User: The target is primosomal replication protein N from Betaproteobacteria.

Target sequence: MTNQFVLSARLQALNTLRYTPAGLAALDLWLEHESTAKEAGIERQVQLRIKALAFGAIAQTLARQDLNTEYGFTGFIATSRNGKGVVFHIQELLPQSLTS

Starting antibody Fv, with heavy (HC) and light (LC) chains each numbered sequentially: VH: EVQLVQSGAEVKKPGSSVKVSCKASGGTLSNYPVSWVRQAPGQGLEWMGGIYPIYDTTNYAQKFQGRVTITADESTSTAYMELSSLRSEDTAVYYCARETYSDGDYLIWGQGTLVTVSS VL: NFMLTQPHSVSESPGKTVTISCTRSSGSITKNDVYWYQQRPGSAPTTVIYRNSERPSGVPDRFSGSIDSSSNSASLTISGLKTEDEADYYCQSAGDSGIGMVFGGGTKLTVL

The predicted pose of the binder on its target:
Amino acid sequence: MTNQFVLSARLQALNTLRYTPAGLAALDLWLEHESTAKEAGIERQVQLRIKALAFGAIAQTLARQDLNTEYGFTGFIATSRNGKGVVFHIQELLPQSLTS
Amino acid sequence: EVQLVQSGAEVKKPGSSVKVSCKASGGTLSNYPVSWVRQAPGQGLEWMGGIYPIYDTTNYAQKFQGRVTITADESTSTAYMELSSLRSEDTAVYYCARETYSDGDYLIWGQGTLVTVSS
Amino acid sequence: NFMLTQPHSVSESPGKTVTISCTRSSGSITKNDVYWYQQRPGSAPTTVIYRNSERPSGVPDRFSGSIDSSSNSASLTISGLKTEDEADYYCQSAGDSGIGMVFGGGTKLTVL
Repeated sequence: MTNQFVLSARLQALNTLRYTPAGLAALDLWLEHESTAKEAGIERQVQLRIKALAFGAIAQTLARQDLNTEYGFTGFIATSRNGKGVVFHIQELLPQSLTS
Repeated sequence: EVQLVQSGAEVKKPGSSVKVSCKASGGTLSNYPVSWVRQAPGQGLEWMGGIYPIYDTTNYAQKFQGRVTITADESTSTAYMELSSLRSEDTAVYYCARETYSDGDYLIWGQGTLVTVSS
Repeated sequence: NFMLTQPHSVSESPGKTVTISCTRSSGSITKNDVYWYQQRPGSAPTTVIYRNSERPSGVPDRFSGSIDSSSNSASLTISGLKTEDEADYYCQSAGDSGIGMVFGGGTKLTVL
């Protein structure tokens, strides 16, 4: 089964960069997204705040960015460890304009 | 649920080599760091080395440099640790451990592989 | 590189509290997170504390972890000791450059 999620979002909150037991860089963060979507012929405002997790070079890159910096993200969505929500696992950063 | 299943116990003679396998079941090894840790009888845990796909690197503890080779085969979700020039002090249980790709960052451990080196 | 030093053994009676120390030889204990593993005889290690003080699901709240910057150490505290807590306990941190795992020497806990 396929699980691929693509999202354009800004960095809403960043935790401190941390390291896993064997030394892999890890970053917990929140993404914020706003857009307009067409659904059944009707325009709708879309707002989303989602918890995300990044590892390795992506984590190090994101940890150095200012809040509200915008990126395109690809990755997958999984249930959080406590079962009470979803976490966006970021796999790639897509080119995005910082002036948009 | 990911489980790490290791190859069975081995009895080896001094001077020979051993290759222990560690297969991910119910998941993959892709881009997850895998560490190898051994424990001699009555002794503590000792890190031997690891493979870190995110950093495109393999690292070894200096004590084992030159004797240990760690590899991974992503097509079979299996990591390998080979230890050469075996000595009696290499008698130990050998564990693989993989980091969880989750917000908790726990290690999951294989069941261990006993390697006995005796003449 | 650095070492993590633990007492070789500790013992205490059921219902009492024990603290196992983990002292870092060089660099700050706060530089990398500290993990604690429990290992019963014949079994693989299991995590009882992660990221200094967090408990995995299923680990009783009588297990707690802490950091003391002034003594450059981490501690595992087990209150309300039970006989099933009898095991070896190891602390662990990532290496200085994020490469590898550094384990403490291990502490044998005996519950009398």

Advisor: All structures and binding changes here are computed by a predictive model, not measured in a laboratory.

User: What do HC Y52F and Y55E do together?

Advisor: They are predicted to strengthen binding, and this design becomes the current lead. Both CDR-H2 positions keep their partners: Phe52 rests against target Ala22, and Glu55 against target Leu24. Elsewhere, HC Asp103 gains contact with target Ser80 and LC Met101 with target Pro21, while HC Asp105 loses its salt bridge to target Arg18. Neither substitution can be credited alone.

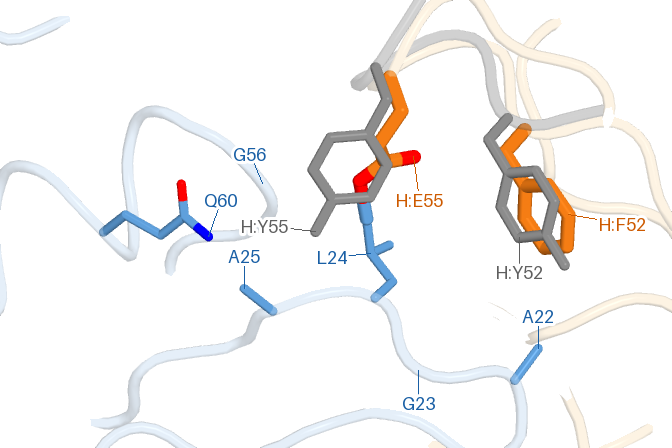
HC Y52F and Y55E near target Ala22 and Leu24, with old side chains gray, new ones orange and target residues blue. Throughout, dashed lines are the polar contacts of just the one model drawn; the description keeps to bonds found in a majority of the models.

User: What about HC S102F with LC Y35T and M101L?

Advisor: This design is far less likely to bind, by the model, which finds no reliable placement for it. In the current lead, HC Ser102 grazes target Phe55 and Arg81, while LC Tyr35 and Met101 both lie against target Pro21. Crowding by the new ring or lost packing around the proline could be responsible.

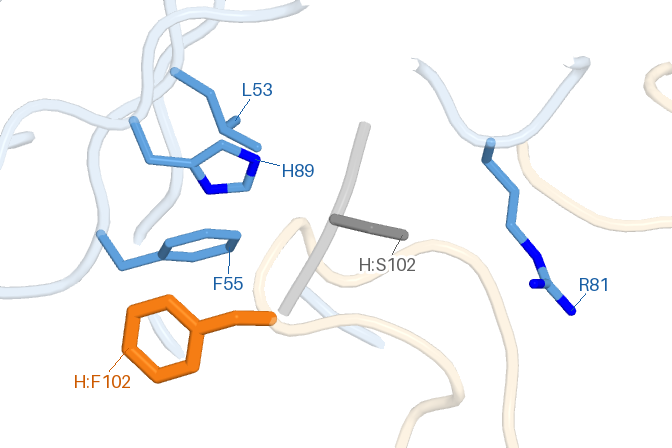
HC S102F, overlaid on the earlier pose, with target Leu53, Phe55, Arg81 and His89.

User: And HC L107F with LC R51K?

Advisor: The pair is predicted to weaken binding greatly. HC Leu107 ordinarily touches target Pro21, and LC Arg51 forms a salt bridge with target Asp28 while lying against target Arg18 despite their like charges. The new arrangement is uncertain, but phenylalanine may be too bulky, or lysine may lack arginine's reach.

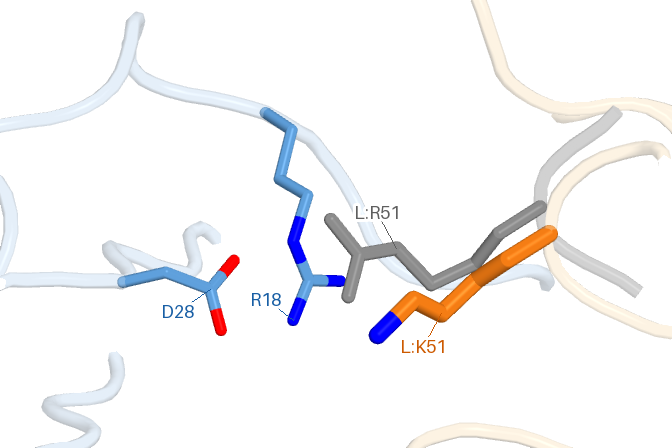
LC R51K beside target Arg18 and Asp28.

User: How do HC D105K and L107V fare with LC S93D?

Advisor: By the model, binding is much less likely. In the current lead, HC Asp105 meets target Thr20, and target Pro21 sits against HC Leu107 with LC Ser93 just in reach. No dependable complex emerges, so the effects of altered charge and a shorter hydrophobic side chain remain conjecture.

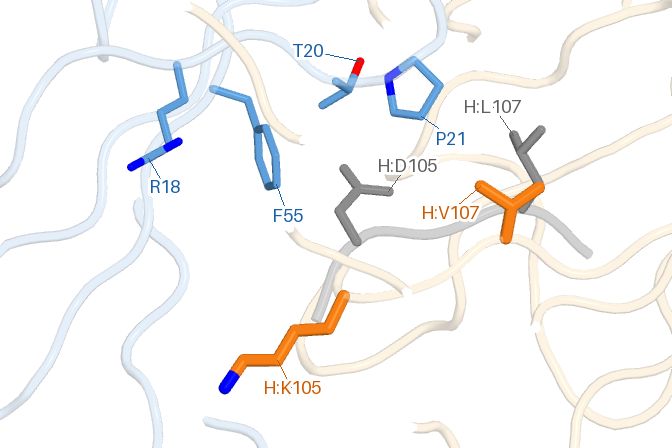
HC D105K and L107V with target Arg18, Thr20 and Pro21.

User: What happens with HC Y106Q and LC M101V?

Advisor: They are predicted to weaken binding. HC Tyr106 lies along target Arg81 and hydrogen-bonds to it, whereas glutamine hardly reaches it. LC Met101 covers target Pro21 and Ala22, but the shorter valine retains only the alanine contact. HC Asp103 also leaves target Ser80, and any of these losses could contribute.

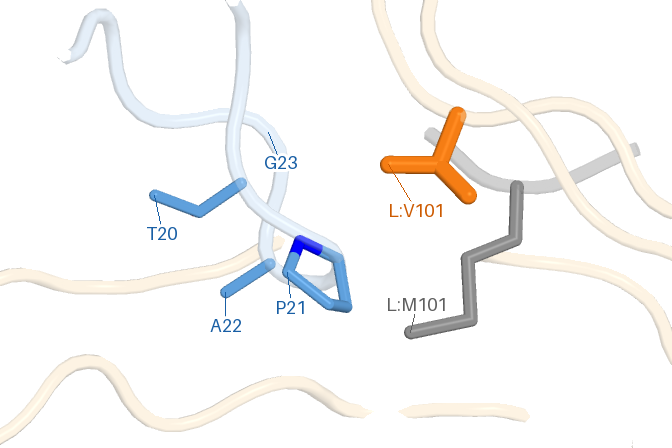
LC M101V near target Pro21 and Ala22.

User: What does HC E99S do alone?

Advisor: It makes the design far less likely to bind, by the model, and leaves no trustworthy pose. Glu99, in CDR-H3, hydrogen-bonds to target Thr20 and the backbone of target Ala22. Serine is probably too short to span both, which suggests that the carboxylate anchors this target loop.

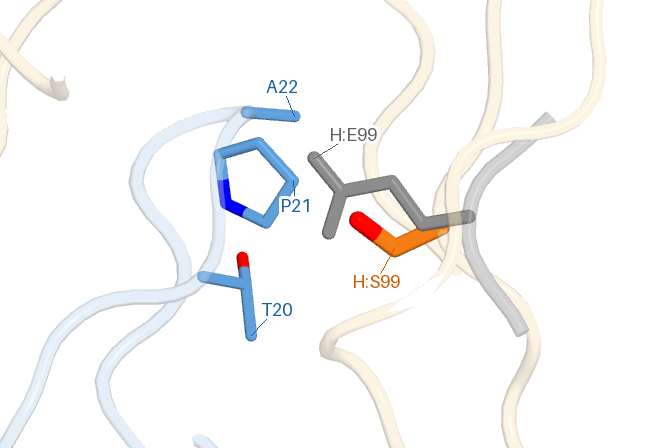
HC E99S with target Thr20, Pro21 and Ala22.

User: How about HC Y101Q with D105L?

Advisor: A large weakening of binding is predicted. The substitutions remove an aromatic ring that covers target Leu24 and Phe55, along with an aspartate touching target Thr20. Glutamine plausibly suits that hydrophobic patch poorly, but the pose is unresolved and the new leucine may also matter.

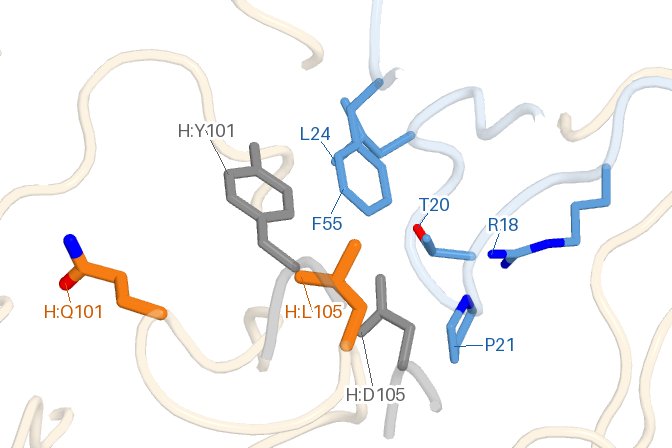
HC Y101Q and D105L near target Thr20, Leu24 and Phe55.

User: And HC E99F?

Advisor: This design is less likely to bind than the current lead, by the model. Phenylalanine trades the glutamate's hydrogen bonds for packing against target Thr20, Leu24 and Phe55. Target Arg81 switches from HC Tyr106 to LC Tyr50, and HC Asp105 leaves target Thr20 for a salt bridge with target Arg18. The added packing may partly compensate, which would explain a milder setback than with serine.

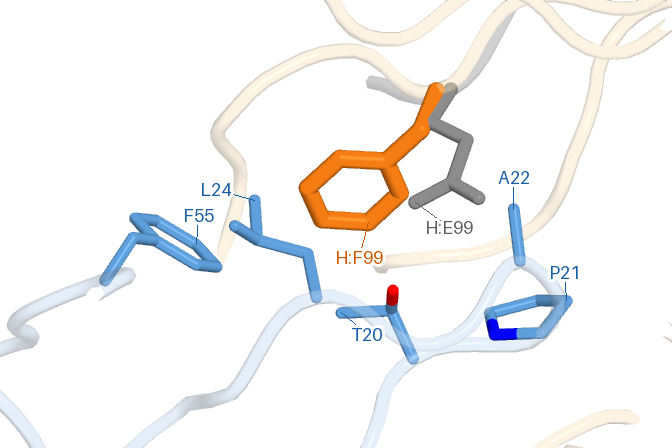
HC E99F among target Thr20, Ala22, Leu24 and Phe55.

User: What comes of LC G100W?

Advisor: It is predicted to weaken binding. Gly100, in CDR-L3, shares a backbone-to-backbone hydrogen bond with target Ala22, and tryptophan replaces that bond with packing. HC Pro33 also gains contact with target Leu24. Glycine may permit a close backbone approach that the extra bulk cannot make up for.

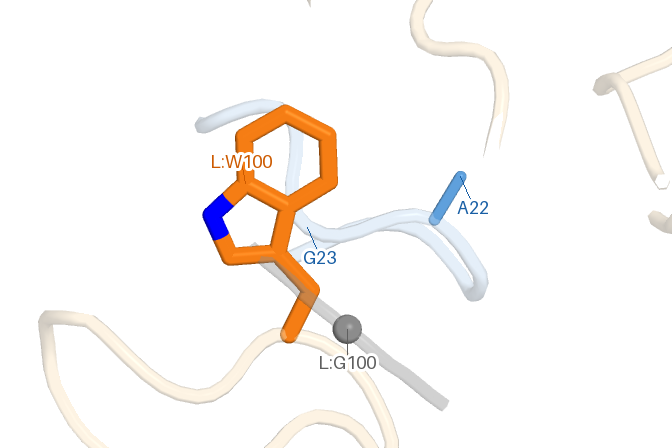
LC G100W beside target Ala22 and Gly23.

User: What about HC I54Y and D103E with LC I99Y?

Advisor: Binding is less likely, by the model. Both isoleucines only skim the target, whereas HC Tyr54 reaches target Phe55 and LC Tyr99 meets target Gly23 and Leu24. HC Glu103 keeps the aspartate's hydrogen bond to the target Arg81 backbone and adds one from its own backbone to target Arg18, but gives up target Ser80 and Val87. That loss may outweigh the gains, though the contacts do not settle it.

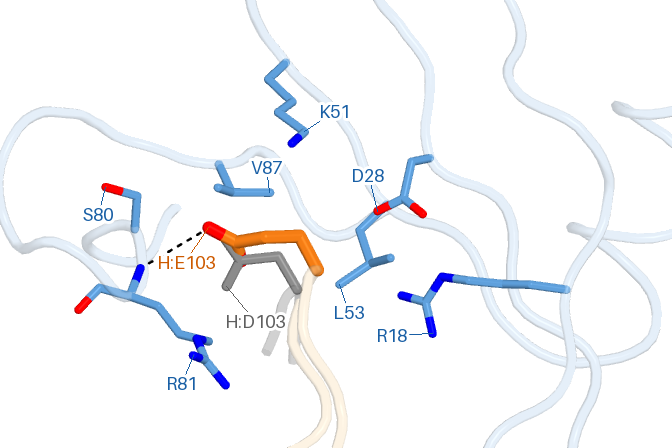
HC D103E with target Arg18, Ser80, Arg81 and Val87.

User: How do HC E55M and E99F do alongside LC R51E?

Advisor: Together they are predicted to weaken binding sharply, with no credible docking. HC Glu55 touches target Leu24 in the current lead, and methionine's effect there is unknown. HC E99F, already unfavorable alone, removes the hydrogen-bonding carboxylate, while LC R51E could turn the salt bridge with target Asp28 into repulsion.

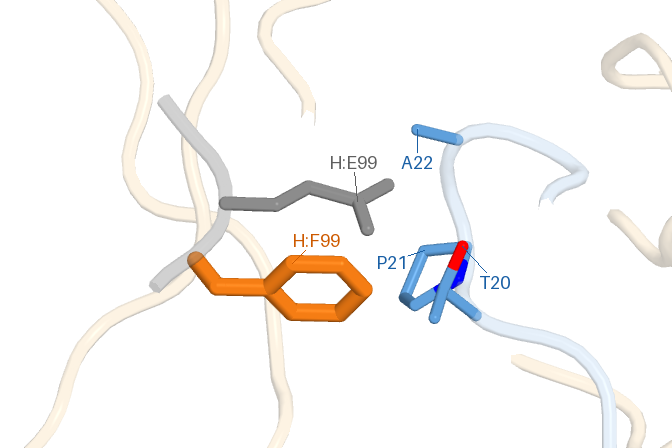
HC E99F near target Thr20, Pro21 and Ala22.

User: And HC G104P with LC I99F?

Advisor: The model rates this design less likely to bind. From positions with only marginal contact before, HC Pro104 meets target Phe55 and LC Phe99 meets target Ala22 and Leu24. Despite other gains, HC Phe52 loses target Ala22, and HC Glu55 and Tyr101 lose target Leu24. The new packing seems to displace existing contacts.

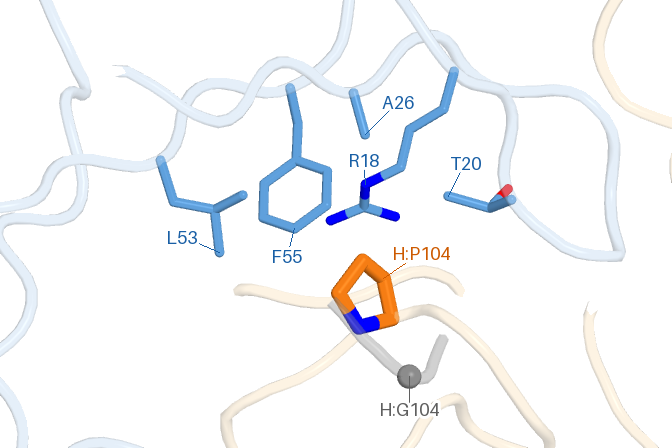
HC G104P, with the old binder overlaid on the new pose, near target Arg18, Leu53 and Phe55.

User: What does LC M101Q do?

Advisor: Weaker binding is predicted. Glutamine keeps methionine's contacts with target Pro21 and Ala22 and adds a hydrogen bond to the proline's backbone. However, HC Asp103 loses target Ser80 and Arg81, and HC Glu55 loses target Leu24. Those shifts, or the cost of burying a polar amide, may outweigh the new bond.

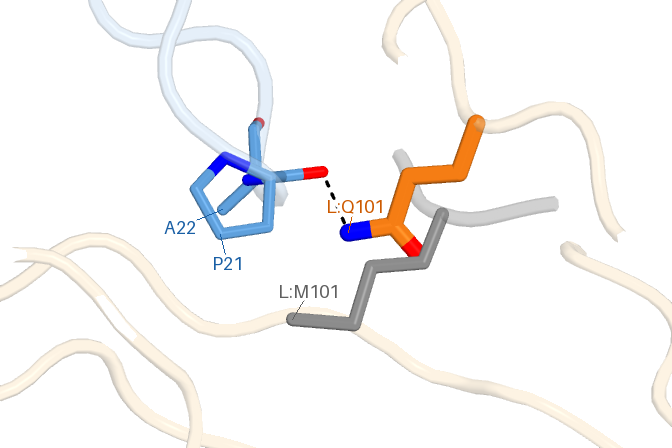
LC M101Q beside target Pro21 and Ala22.

User: How about HC E99D?

Advisor: This design is more likely to bind, by the model, and becomes the current lead. Aspartate preserves the hydrogen bonds to target Thr20 and the Ala22 backbone, and now nestles against both residues and target Pro21. The shorter acid apparently fits this loop more snugly. Among other shifts, HC Thr100 replaces HC Tyr106 in hydrogen-bonding to target Arg81, and LC Gly100 loses its backbone bond.

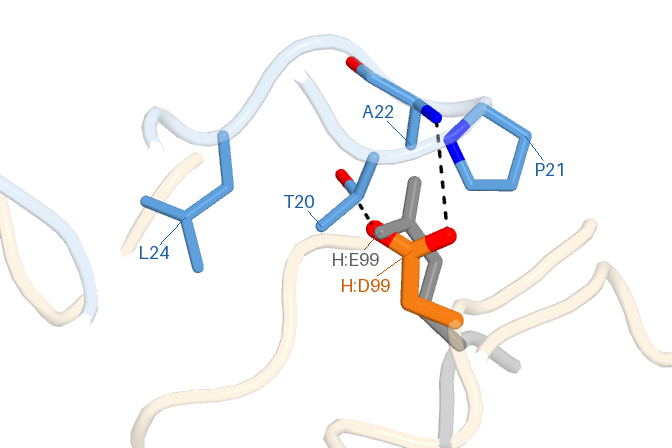
HC E99D with target Thr20, Pro21, Ala22 and Leu24.

User: What happens with HC P53L and Y106F?

Advisor: They are predicted to weaken binding relative to the current lead. HC position 53 has no stable target contact before or after, and either ring at HC 106 only brushes target Pro21 and Arg81. The effect may be indirect: target Arg81 loses its hydrogen bonds to HC Thr100 and Ser102 and turns to LC Tyr50.

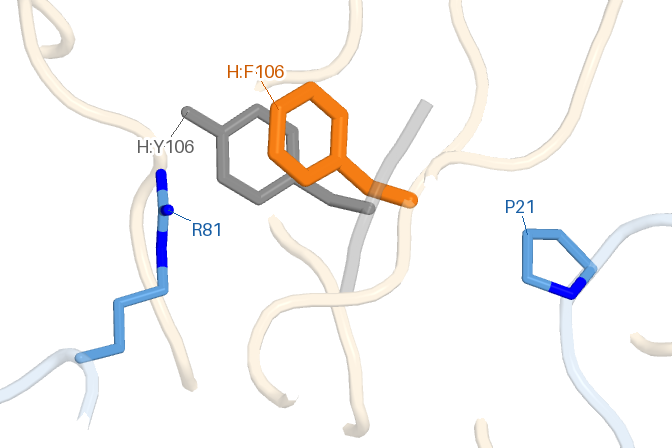
HC Y106F near target Pro21 and Arg81.

User: And HC P33V together with P53L and Y106F?

Advisor: This combination is predicted to strengthen binding, so all three substitutions enter the current lead. In CDR-H1, Pro33 touches target Leu24, while valine also reaches target Ala22. HC Leu53 still makes no lasting contact, but HC Phe106 now settles against target Arg81. HC Tyr32 gains target Leu24, and a salt bridge forms between HC Asp103 and target Lys51 as one between HC Asp105 and target Arg18 disappears. Since the other two substitutions are unfavorable without it, P33V appears decisive in this background.

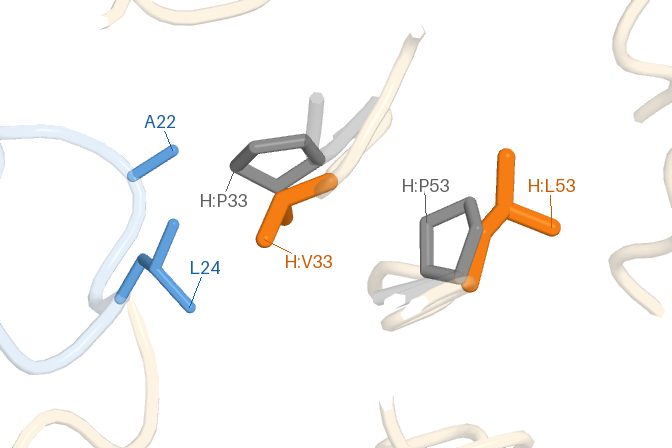
HC P33V and P53L with target Ala22 and Leu24.

User: Which design comes out best overall?

Advisor: The one carrying HC P33V, Y52F, P53L, Y55E, E99D and Y106F, with the LC unchanged. By the model, it is far more likely to bind than the starting Fv, and its interface is predicted with confidence.

Its sequence: VH: EVQLVQSGAEVKKPGSSVKVSCKASGGTLSNYVVSWVRQAPGQGLEWMGGIFLIEDTTNYAQKFQGRVTITADESTSTAYMELSSLRSEDTAVYYCARDTYSDGDFLIWGQGTLVTVSS VL: NFMLTQPHSVSESPGKTVTISCTRSSGSITKNDVYWYQQRPGSAPTTVIYRNSERPSGVPDRFSGSIDSSSNSASLTISGLKTEDEADYYCQSAGDSGIGMVFGGGTKLTVL

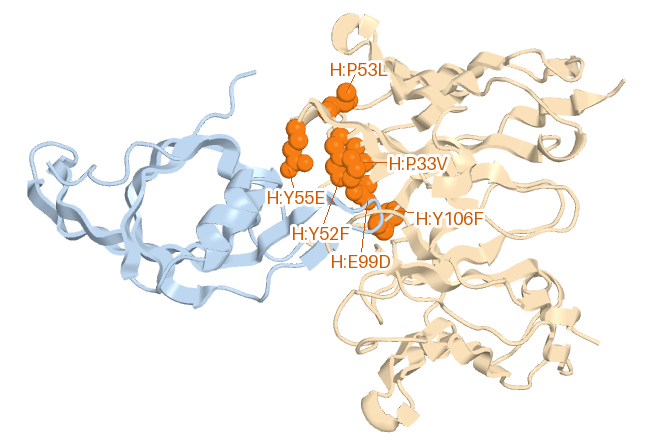
The whole final complex, with the target pale blue, the binder pale orange and side chains that differ from the start as orange spheres.

User: What does this target want from a binder?

Advisor: The predictions favor a close fit around target Thr20 through Leu24. HC 99 does best with a short, hydrogen-bonding acid, surrounded by hydrophobic packing from HC Val33 and Leu107 and LC Tyr35 and Met101. The rings of HC Tyr32 and Tyr101 cover target Leu24 and Phe55. Target Arg81 takes hydrogen bonds from CDR-H3 and an aromatic neighbor at HC 106, while HC Asp103 and LC Arg51 pair with target Lys51 and Asp28, respectively.

The predictions disfavor serine or phenylalanine at HC 99, tryptophan at LC 100 and glutamine at LC 101. Replacing HC Asp105, HC Leu107 or LC Arg51, or putting a ring at LC 99, also looks risky, though that evidence comes only from combined substitutions.